The target is an ASCH domain-containing protein from Pseudomonadota.

Target sequence: MPPEIISTRPLRAHRVVRTLTLPLKGIYFDQIKRGEKLREFRLVTPFWRKRLQGQRYDRIVLTRGYPPRGDQARRLVLPWLGYRLQTLQHEHFGPAPVEVFAIDVSGVPLNGGISNSPPGGSTA

Starting minibinder sequence: SEELLARLKRRFIRLLRRARRLERQGADEDEIEEVEDQMHEAWERFERAAVNDSEFDRFLEEIERESQ

Co-folded model of the target and the binder:
């Protein structure tokens, strides 16, 4: 019996830039912008599972609060560097440990042009 | 439900308008931060209630247009 031919037409990745937008409290936005905060957390919920697991993003846009369109001073555009799953115990999420997506927000901003983050050299 | 999401969006938009009005008026930063804290709480409730990605993305678009 000949093997069944699996016809796959893999969709080439479209050149459409996929962006995740996350509104943040001002203090956390400012910490990320200064390079002081390297992870941003979201609870593992059905919504965030769908939005993050198995998804490919090109960029993440962090906003300082909820700015109107065109307010670029309140937007930080970063490369998408993925996430890790971890358990977190923090009063912000209540007294019990919770599962979170720990989104990597340590990348060099794409929309600043004046970031002086050390090049690091470790990114081959 | 659709009714819960509509109520959460309306509450969020009322808070957003208040925060932006306070900013235009030069209100104290502590007063603005209090409103923004309420907005973050309402946003978290919206995230938990949201059914799909398109509802979330449409609401982000609405927020961005609200202050024009």

All structures and binding effects described here are predicted by computation, and none has been measured in the laboratory.

## Trial 1: positions 23, 39 and 44

Together, E23Q in the binder's first helix and M39T and E44D in its second are predicted to weaken binding greatly. In the starting design, E23 forms a salt bridge with target R74, M39 lies against target Y66, and E44 only grazes target H92. The variant cannot be placed reliably, so lost charge pairing and poorer cover for the tyrosine are only plausible causes. The starting design stays.

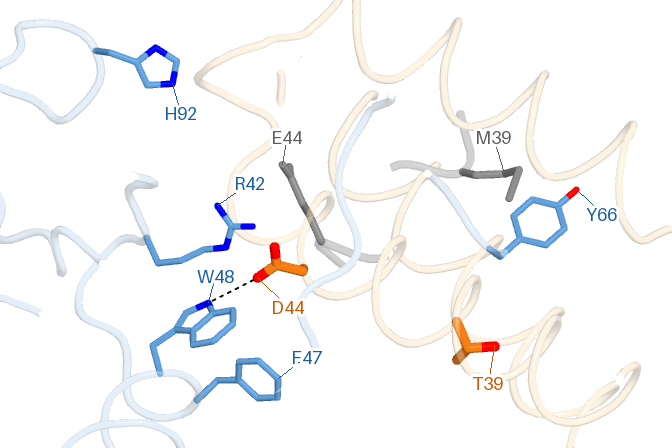
E44D and M39T near target R42, F47, W48, Y66 and H92, with old side chains gray, new ones orange and target residues blue. These views use one predicted model apiece and draw its polar contacts as dashes; the text follows the consensus of the predictions, so the two can differ.

## Trial 2: positions 57 and 63

With D57N in the loop before helix 3 and I63Q within that helix, predicted binding is much weaker. D57 pairs with target R51, and I63 rests on target Y66. The substitutions remove a charge and make a hydrophobic side chain polar. Either could matter, but no dependable complex emerges to show how, and neither is kept.

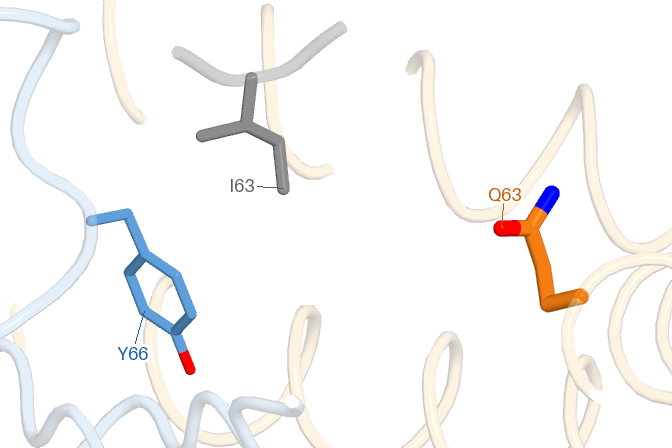
I63Q beside target Y66, with the variant superimposed on the earlier design's pose.

## Trial 3: positions 23 and 43

E23R in helix 1 and W43E in helix 2 are predicted to strengthen binding. Position 23 gives up its salt bridge with target R74, and the arginine instead hydrogen bonds to the target's Y66 backbone and lies along P68. At position 43, tryptophan packing against target P23 and Y66 gives way to a glutamate hydrogen bond with Y66.

The binder also shifts. Its E29 takes over the pairing with target R74, while its E36 settles against target G65 and bonds to the Y66 backbone. Binder R20 lets go of target Y66 and P68, and binder D53 of target R51. The gain may come from this whole rearrangement, and both substitutions are carried forward.

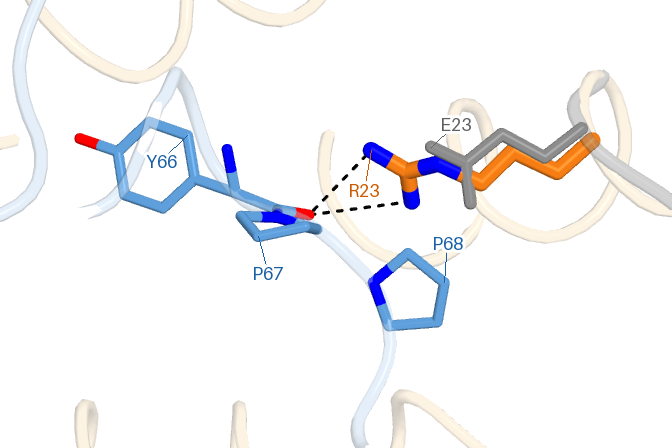
E23R with target Y66, P67 and P68, the old binder superimposed on the new pose.

## Trial 4: positions 23 and 43

R23L and E43D leave predicted binding weaker than in the best design so far, and are dropped. Leucine still covers target P68, but its side chain cannot supply arginine's hydrogen bond to the Y66 backbone. Aspartate keeps the bond to target Y66, with less reach. The missing backbone bond is the visible difference, though the shorter acid may contribute.

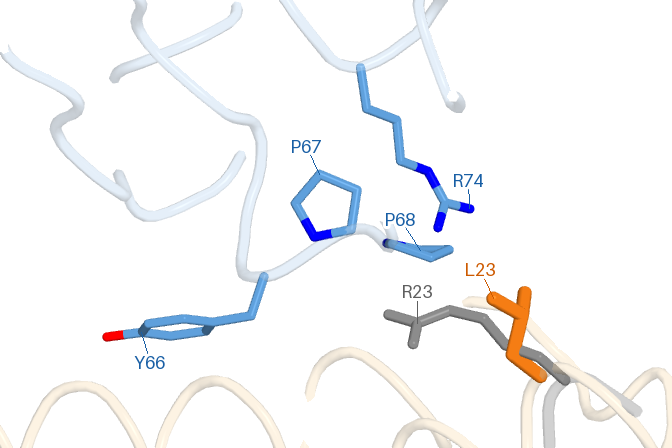
R23L among target Y66, P67, P68 and R74.

## Trial 5: positions 36 and 47

Two helix 2 substitutions, E36R and E47W, are predicted to weaken binding sharply. E36 fits against target G65 and Y66 and bonds to the backbone there, while E47 lies against target F47 and W48 and hydrogen bonds to the latter. The variant's placement is uncertain, but neither new side chain can accept hydrogen bonds as a carboxylate does, which may explain the loss. Both glutamates stay.

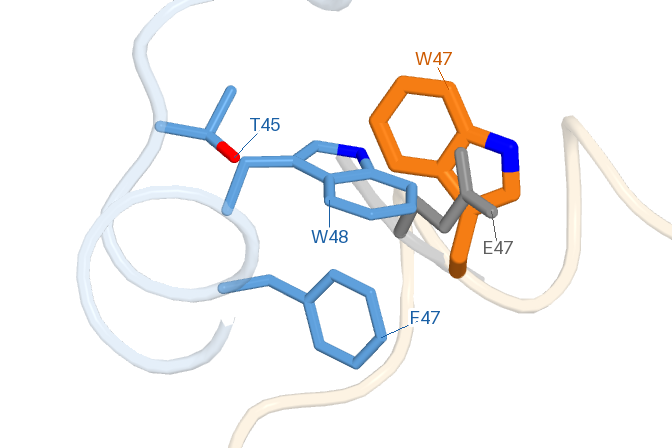
E47W beside target T45, F47 and W48.

## Trial 6: positions 47 and 50

Combining E47R in helix 2 with A50L in the following loop makes predicted binding much weaker. Arginine reverses the charge of the residue that bonds to target W48, and leucine adds bulk where alanine just brushes target P46 and F47. Without a trustworthy pose, a lost bond cannot be distinguished from crowding. The pair is discarded.

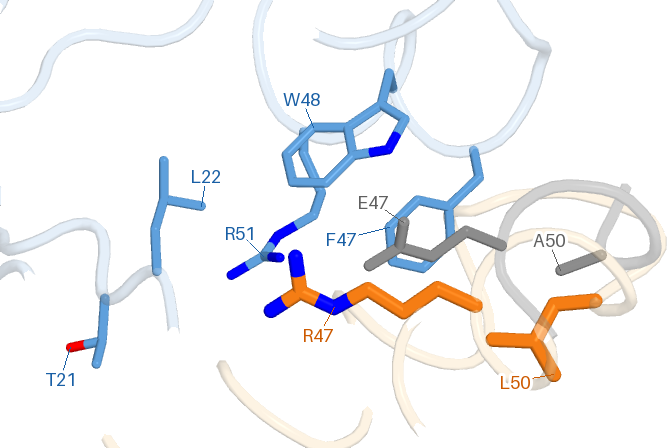
E47R and A50L overlaid on the earlier design's pose, with target T21, L22, F47, W48 and R51.

## Trial 7: positions 56 and 67

With F56P in the loop and S67D near the end of helix 3, predicted binding is stronger. Proline keeps phenylalanine's contact with target F47 and adds one with K50, and its ring may also restrain the loop. D67, like the serine, only skims target P67, P68 and R69.

Elsewhere, binder R20 now bonds to the backbone of target Y66 and P67 and rests on P68, while binder R23 loses its bond to Y66. The benefit could therefore be partly indirect. Both substitutions enter the best design so far.

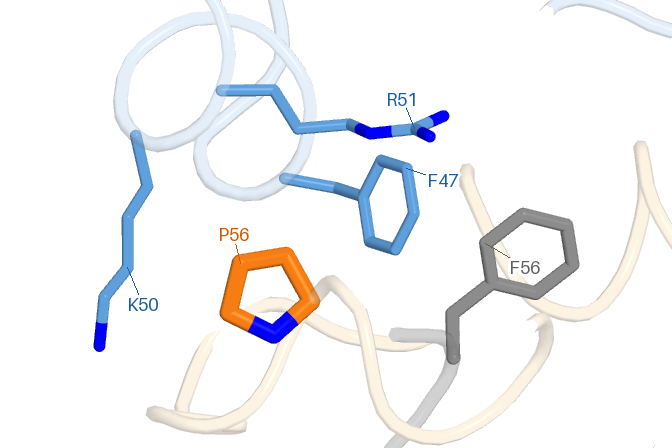
F56P with target F47, K50 and R51, the old binder overlaid on the new pose.

## Trial 8: positions 23 and 31

R23H in helix 1 and E31A in helix 2 leave predicted binding about the same. Histidine covers target P68 as arginine does, without holding a full positive charge near target R74, yet that relief brings no evident gain. Position 31 has no lasting contact in either form. Neither substitution is adopted.

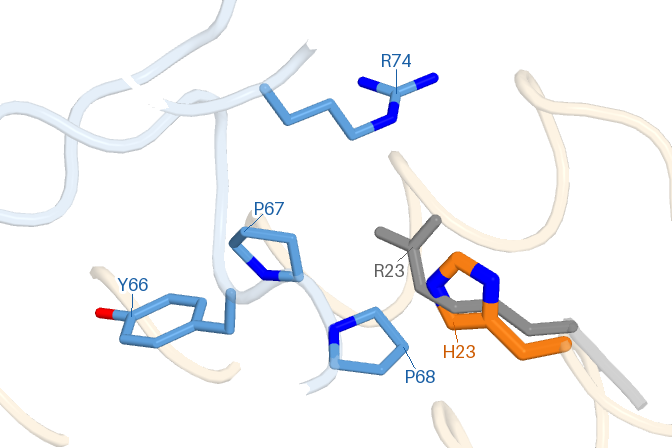
R23H near target Y66, P67, P68 and R74.

## Trial 9: positions 54, 60 and 64

S54D in the loop, with L60V and E64D in helix 3, makes little difference to predicted binding. Position 54 trades a backbone hydrogen bond with target K50 for a salt bridge, and D64 turns a glancing contact with target R69 into another. Valine loses leucine's faint touch on target T21 and R51. The new ion pairs may do little more than repay the cost of shedding water. The best design so far is unchanged.

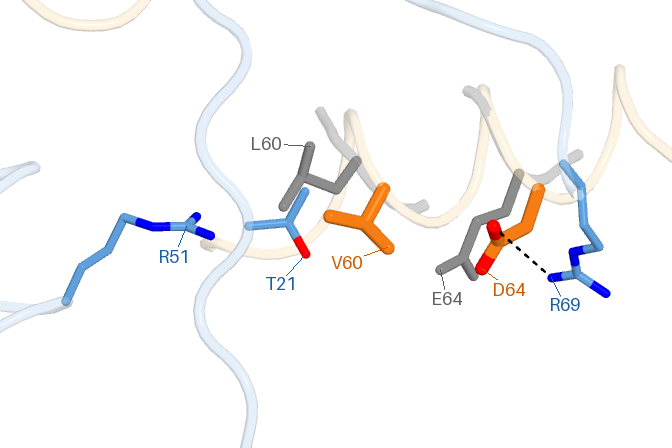
E64D and L60V with target T21, R51 and R69.

## Trial 10: positions 43, 55 and 56

E43Q in helix 2, together with E55M and P56R in the loop, is predicted to weaken binding. Locally little changes: Q43 still bonds to target Y66, R56 still meets target F47 and K50, and M55 loses only a marginal contact with K50. However, binder R20 releases the target's Y66 to P68 stretch as binder R23 regains its backbone bond there. This reversal of the exchange in trial 7 may account for the loss, and the variant is set aside.

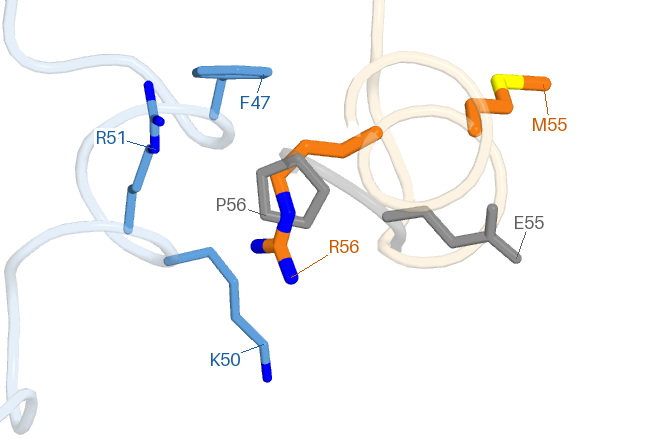
P56R and E55M beside target F47, K50 and R51.

## Trial 11: positions 12, 33 and 36

When F12Q in helix 1 joins E33P and E36L in helix 2, predicted binding is far weaker. F12 and E36 both press against target Y66, and E36 also bonds to its backbone, which a leucine side chain cannot do. E33 has no persistent contact, but proline could disrupt its helix. Any of these might be responsible, since the variant has no well-defined position on the target. None is kept.

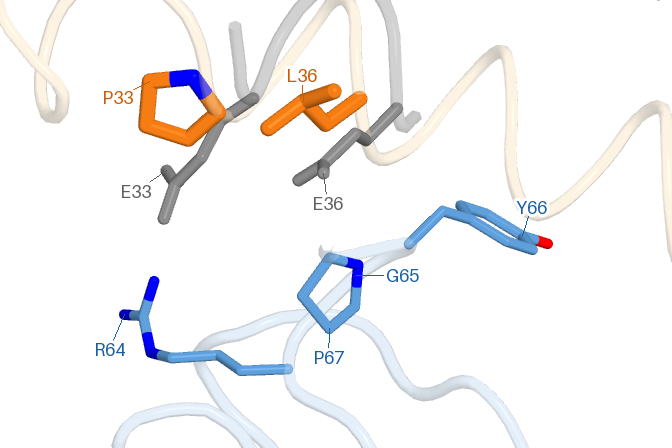
E36L and E33P placed on the earlier design's pose, near target R64, G65, Y66 and P67.

## Trial 12: positions 39, 47 and 63

M39G and E47D in helix 2, plus I63V in helix 3, are predicted to weaken binding greatly. All three shorten a side chain. Positions 39 and 63 stop packing against target Y66, although the glycine backbone bonds to it, and D47 scarcely reaches target F47 and W48, losing the hydrogen bond. New contacts from binder L16, R23 and R24 to target Y66, R74 and P68, respectively, apparently fail to compensate. The longer side chains stay.

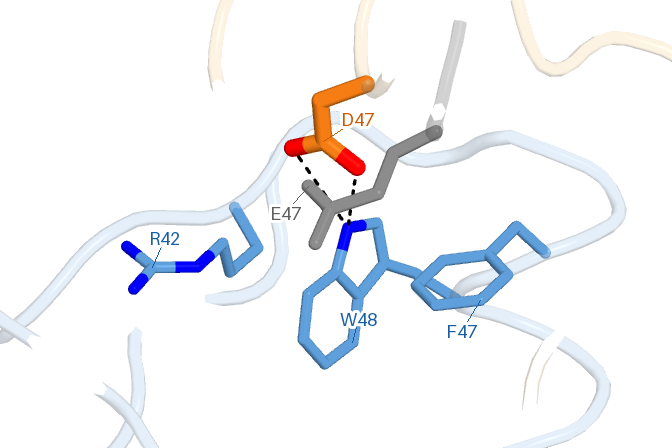
E47D with target R42, F47 and W48.

## Trial 13: positions 43, 47 and 67

With E43R and E47S in helix 2 and D67I in helix 3, predicted binding is weaker. R43 keeps a bond to target Y66 and touches P23, but brings positive charge close to target R42. Serine loses glutamate's hold on target F47 and W48. In contrast, I67 replaces a marginal contact with packing against target T21, P23, T63 and Y66 and a backbone bond to R75.

Binder R23, D57 and L60 also gain contacts, while binder R20 loses its grip on target Y66 to P68. The losses seem to outweigh even the isoleucine's broad packing, and nothing is carried forward.

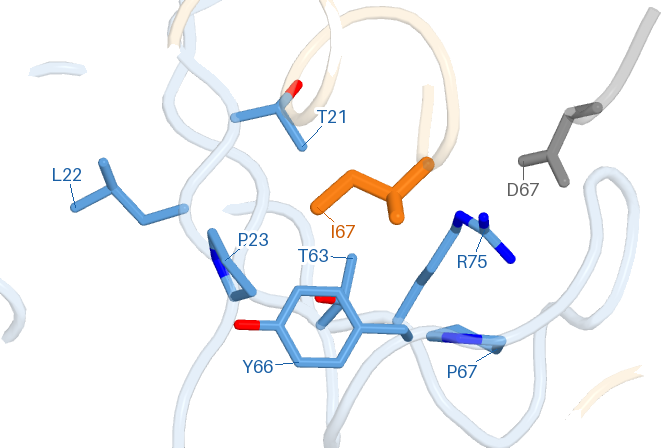
D67I among target T21, L22, P23, T63, Y66, P67 and R75, the old binder superimposed on the new pose.

## Trial 14: positions 51, 57 and 60

V51T and D57Y in the loop, with L60E in helix 3, are predicted to strengthen binding. The salt bridge to target R51 passes from position 57 to position 60, where leucine made only slight contact, and Y57 merely brushes target F47. Where V51 grazed target P46, T51 makes a backbone hydrogen bond to K50.

Binder N52 also bonds to target K50 through its backbone and settles on P46, while binder P56 leaves K50. Better seating of the loop around this lysine is a reasonable explanation, though no single substitution can be credited. All three join the best design so far.

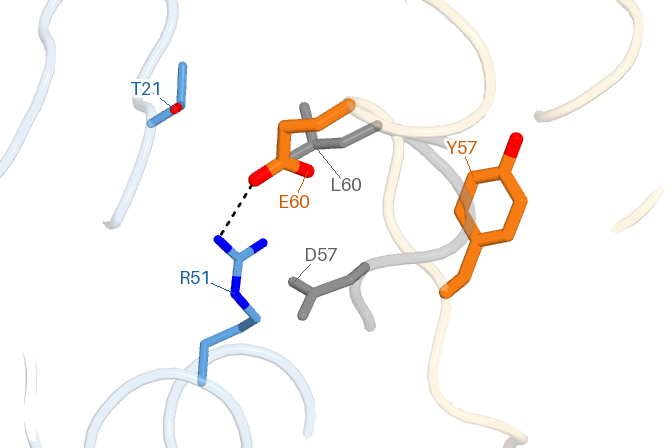
L60E and D57Y near target T21 and R51.

## Trial 15: positions 39 and 46

The helix 2 pair M39Q and F46I is predicted to weaken binding. Glutamine still lies against target Y66, but offers the ring a more polar surface than methionine. Isoleucine loses the aromatic contact between binder F46 and target F47. Binder R48 also leaves target L43, while binder H40 gains a bond to the target's K25 backbone. Poorer nonpolar packing is the likely cost, and the pair is dropped.

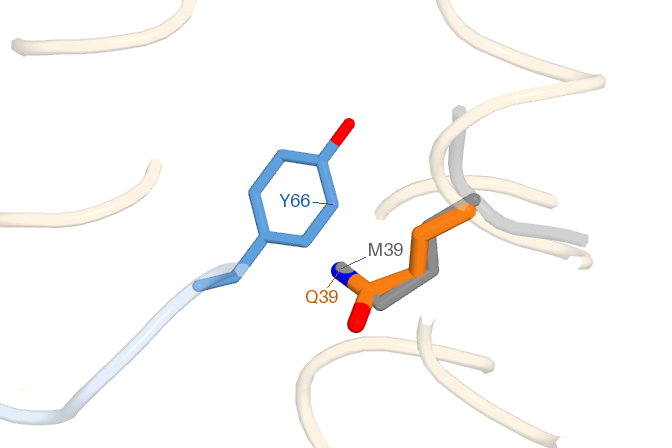
M39Q against target Y66.

## Trial 16: positions 36, 52 and 57

E36I in helix 2, with N52D and Y57D in the loop, makes predicted binding much weaker. Isoleucine still touches target Y66 but loses the backbone bond and the contact with G65. D52 comes away from target P46 and K50, and D57 exchanges a faint contact with target F47 for a salt bridge with K50.

Binder T51 and S54 lose their backbone bonds to that lysine, and binder R23 leaves target P68, although binder D53 and P56 gain some packing. The new ion pair seems a poor exchange for the lost hydrogen bonds. The best design so far stands.

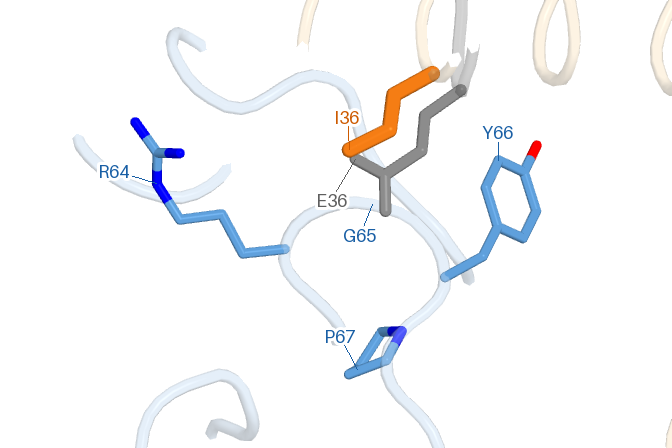
E36I beside target R64, G65, Y66 and P67.

## Trial 17: positions 29 and 52

After E29Q in helix 2 and N52F in the loop, predicted binding is essentially unchanged. Glutamine replaces the salt bridge to target R74 with a hydrogen bond. Phenylalanine keeps the contact with target P46, adds R49 and preserves the bond to K50, which uses the binder's backbone. Both positions appear to tolerate changes that retain their partners, but neither substitution is taken up.

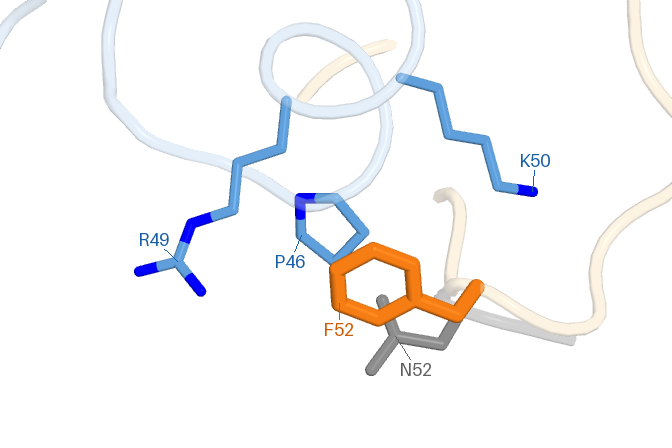
N52F with target P46, R49 and K50.

## Trial 18: positions 36, 52 and 60

E36T in helix 2, N52D in the loop and E60D in helix 3 are predicted to weaken binding severely. Threonine hardly reaches target Y66, D52 stays on target P46 but loses the bond to K50, and D60 no longer pairs with target R51. The binder shifts, breaking its R20 bonds to the target backbone and its R23 contact with target P68. Insufficient reach at 36 and 60 is a plausible cause, though N52D may share responsibility. None is retained.

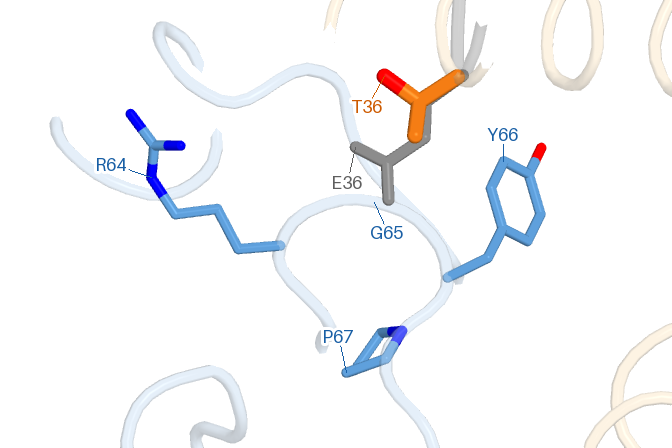
E36T near target R64, G65, Y66 and P67.

## Trial 19: positions 57 and 64

Y57V in the loop and E64N in helix 3 have no appreciable effect on predicted binding. Valine skims target F47 much as tyrosine does, and asparagine gives up the salt bridge with target R69. As in trial 9, that ion pair appears to count for little. The substitutions are not kept.

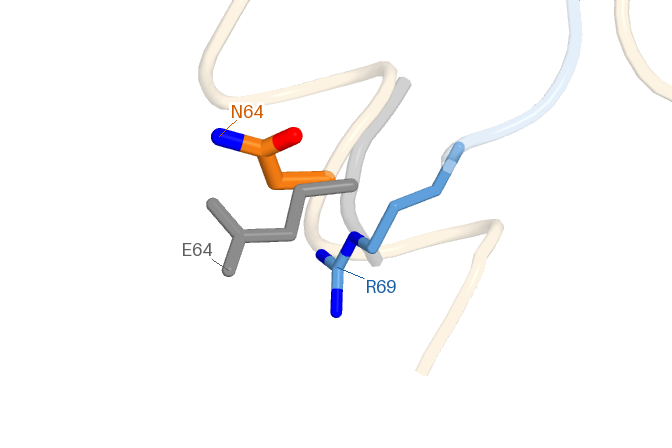
E64N beside target R69.

## The final design

The best design overall comes from trial 14. It carries E23R, W43E, V51T, F56P, D57Y, L60E and S67D, and its predicted binding is much stronger than that of the starting design, with a confidently modelled interface.

Final sequence: SEELLARLKRRFIRLLRRARRLRRQGADEDEIEEVEDQMHEAEERFERAATNDSEPYRFEEEIEREDQ

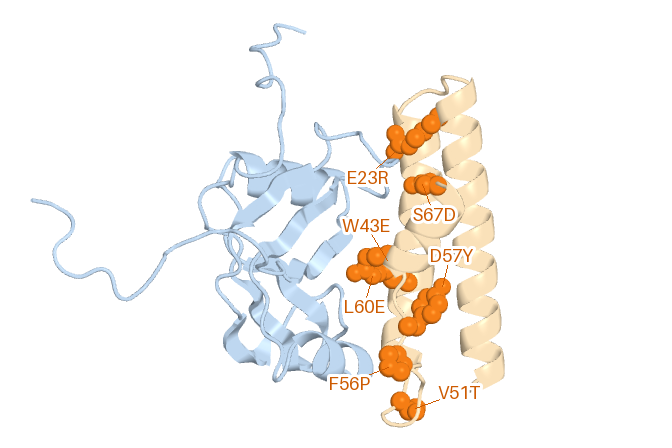
The whole final complex, with the target pale blue, the binder pale orange and side chains that differ from the start as orange spheres.

## What this target wants from a binder

The predictions favor a binder that surrounds target Y66. Binder F12, M39 and I63 supply large nonpolar surfaces, H40 and E43 hydrogen bond to the tyrosine, and E36 and R20 bond to its backbone. Binder position 23 covers neighboring target P68, with arginine or apparently histidine.

At target F47 and W48, the favored partners are an aromatic residue at binder position 46 and a glutamate at 47, long enough both to pack and to accept a hydrogen bond. Nearby, the preferred binder loop has proline at 56 and offers target K50 the backbone of residues 51, 52 and 54, while a glutamate at 60 reaches target R51. Binder positions 29, 31, 57 and 64 look more forgiving in this setting, and extra salt bridges do not reliably improve predicted binding.

The predictions argue against replacing binder E36 or E47, shrinking the nonpolar residues around target Y66 or making them polar, and placing aspartate at binder position 52. Every variant with such a change has weaker predicted binding. Because the substitutions always came in groups, the best-supported advice is the pattern that recurs most across different combinations: keep the glutamates at 36 and 47, and keep the target's tyrosine covered.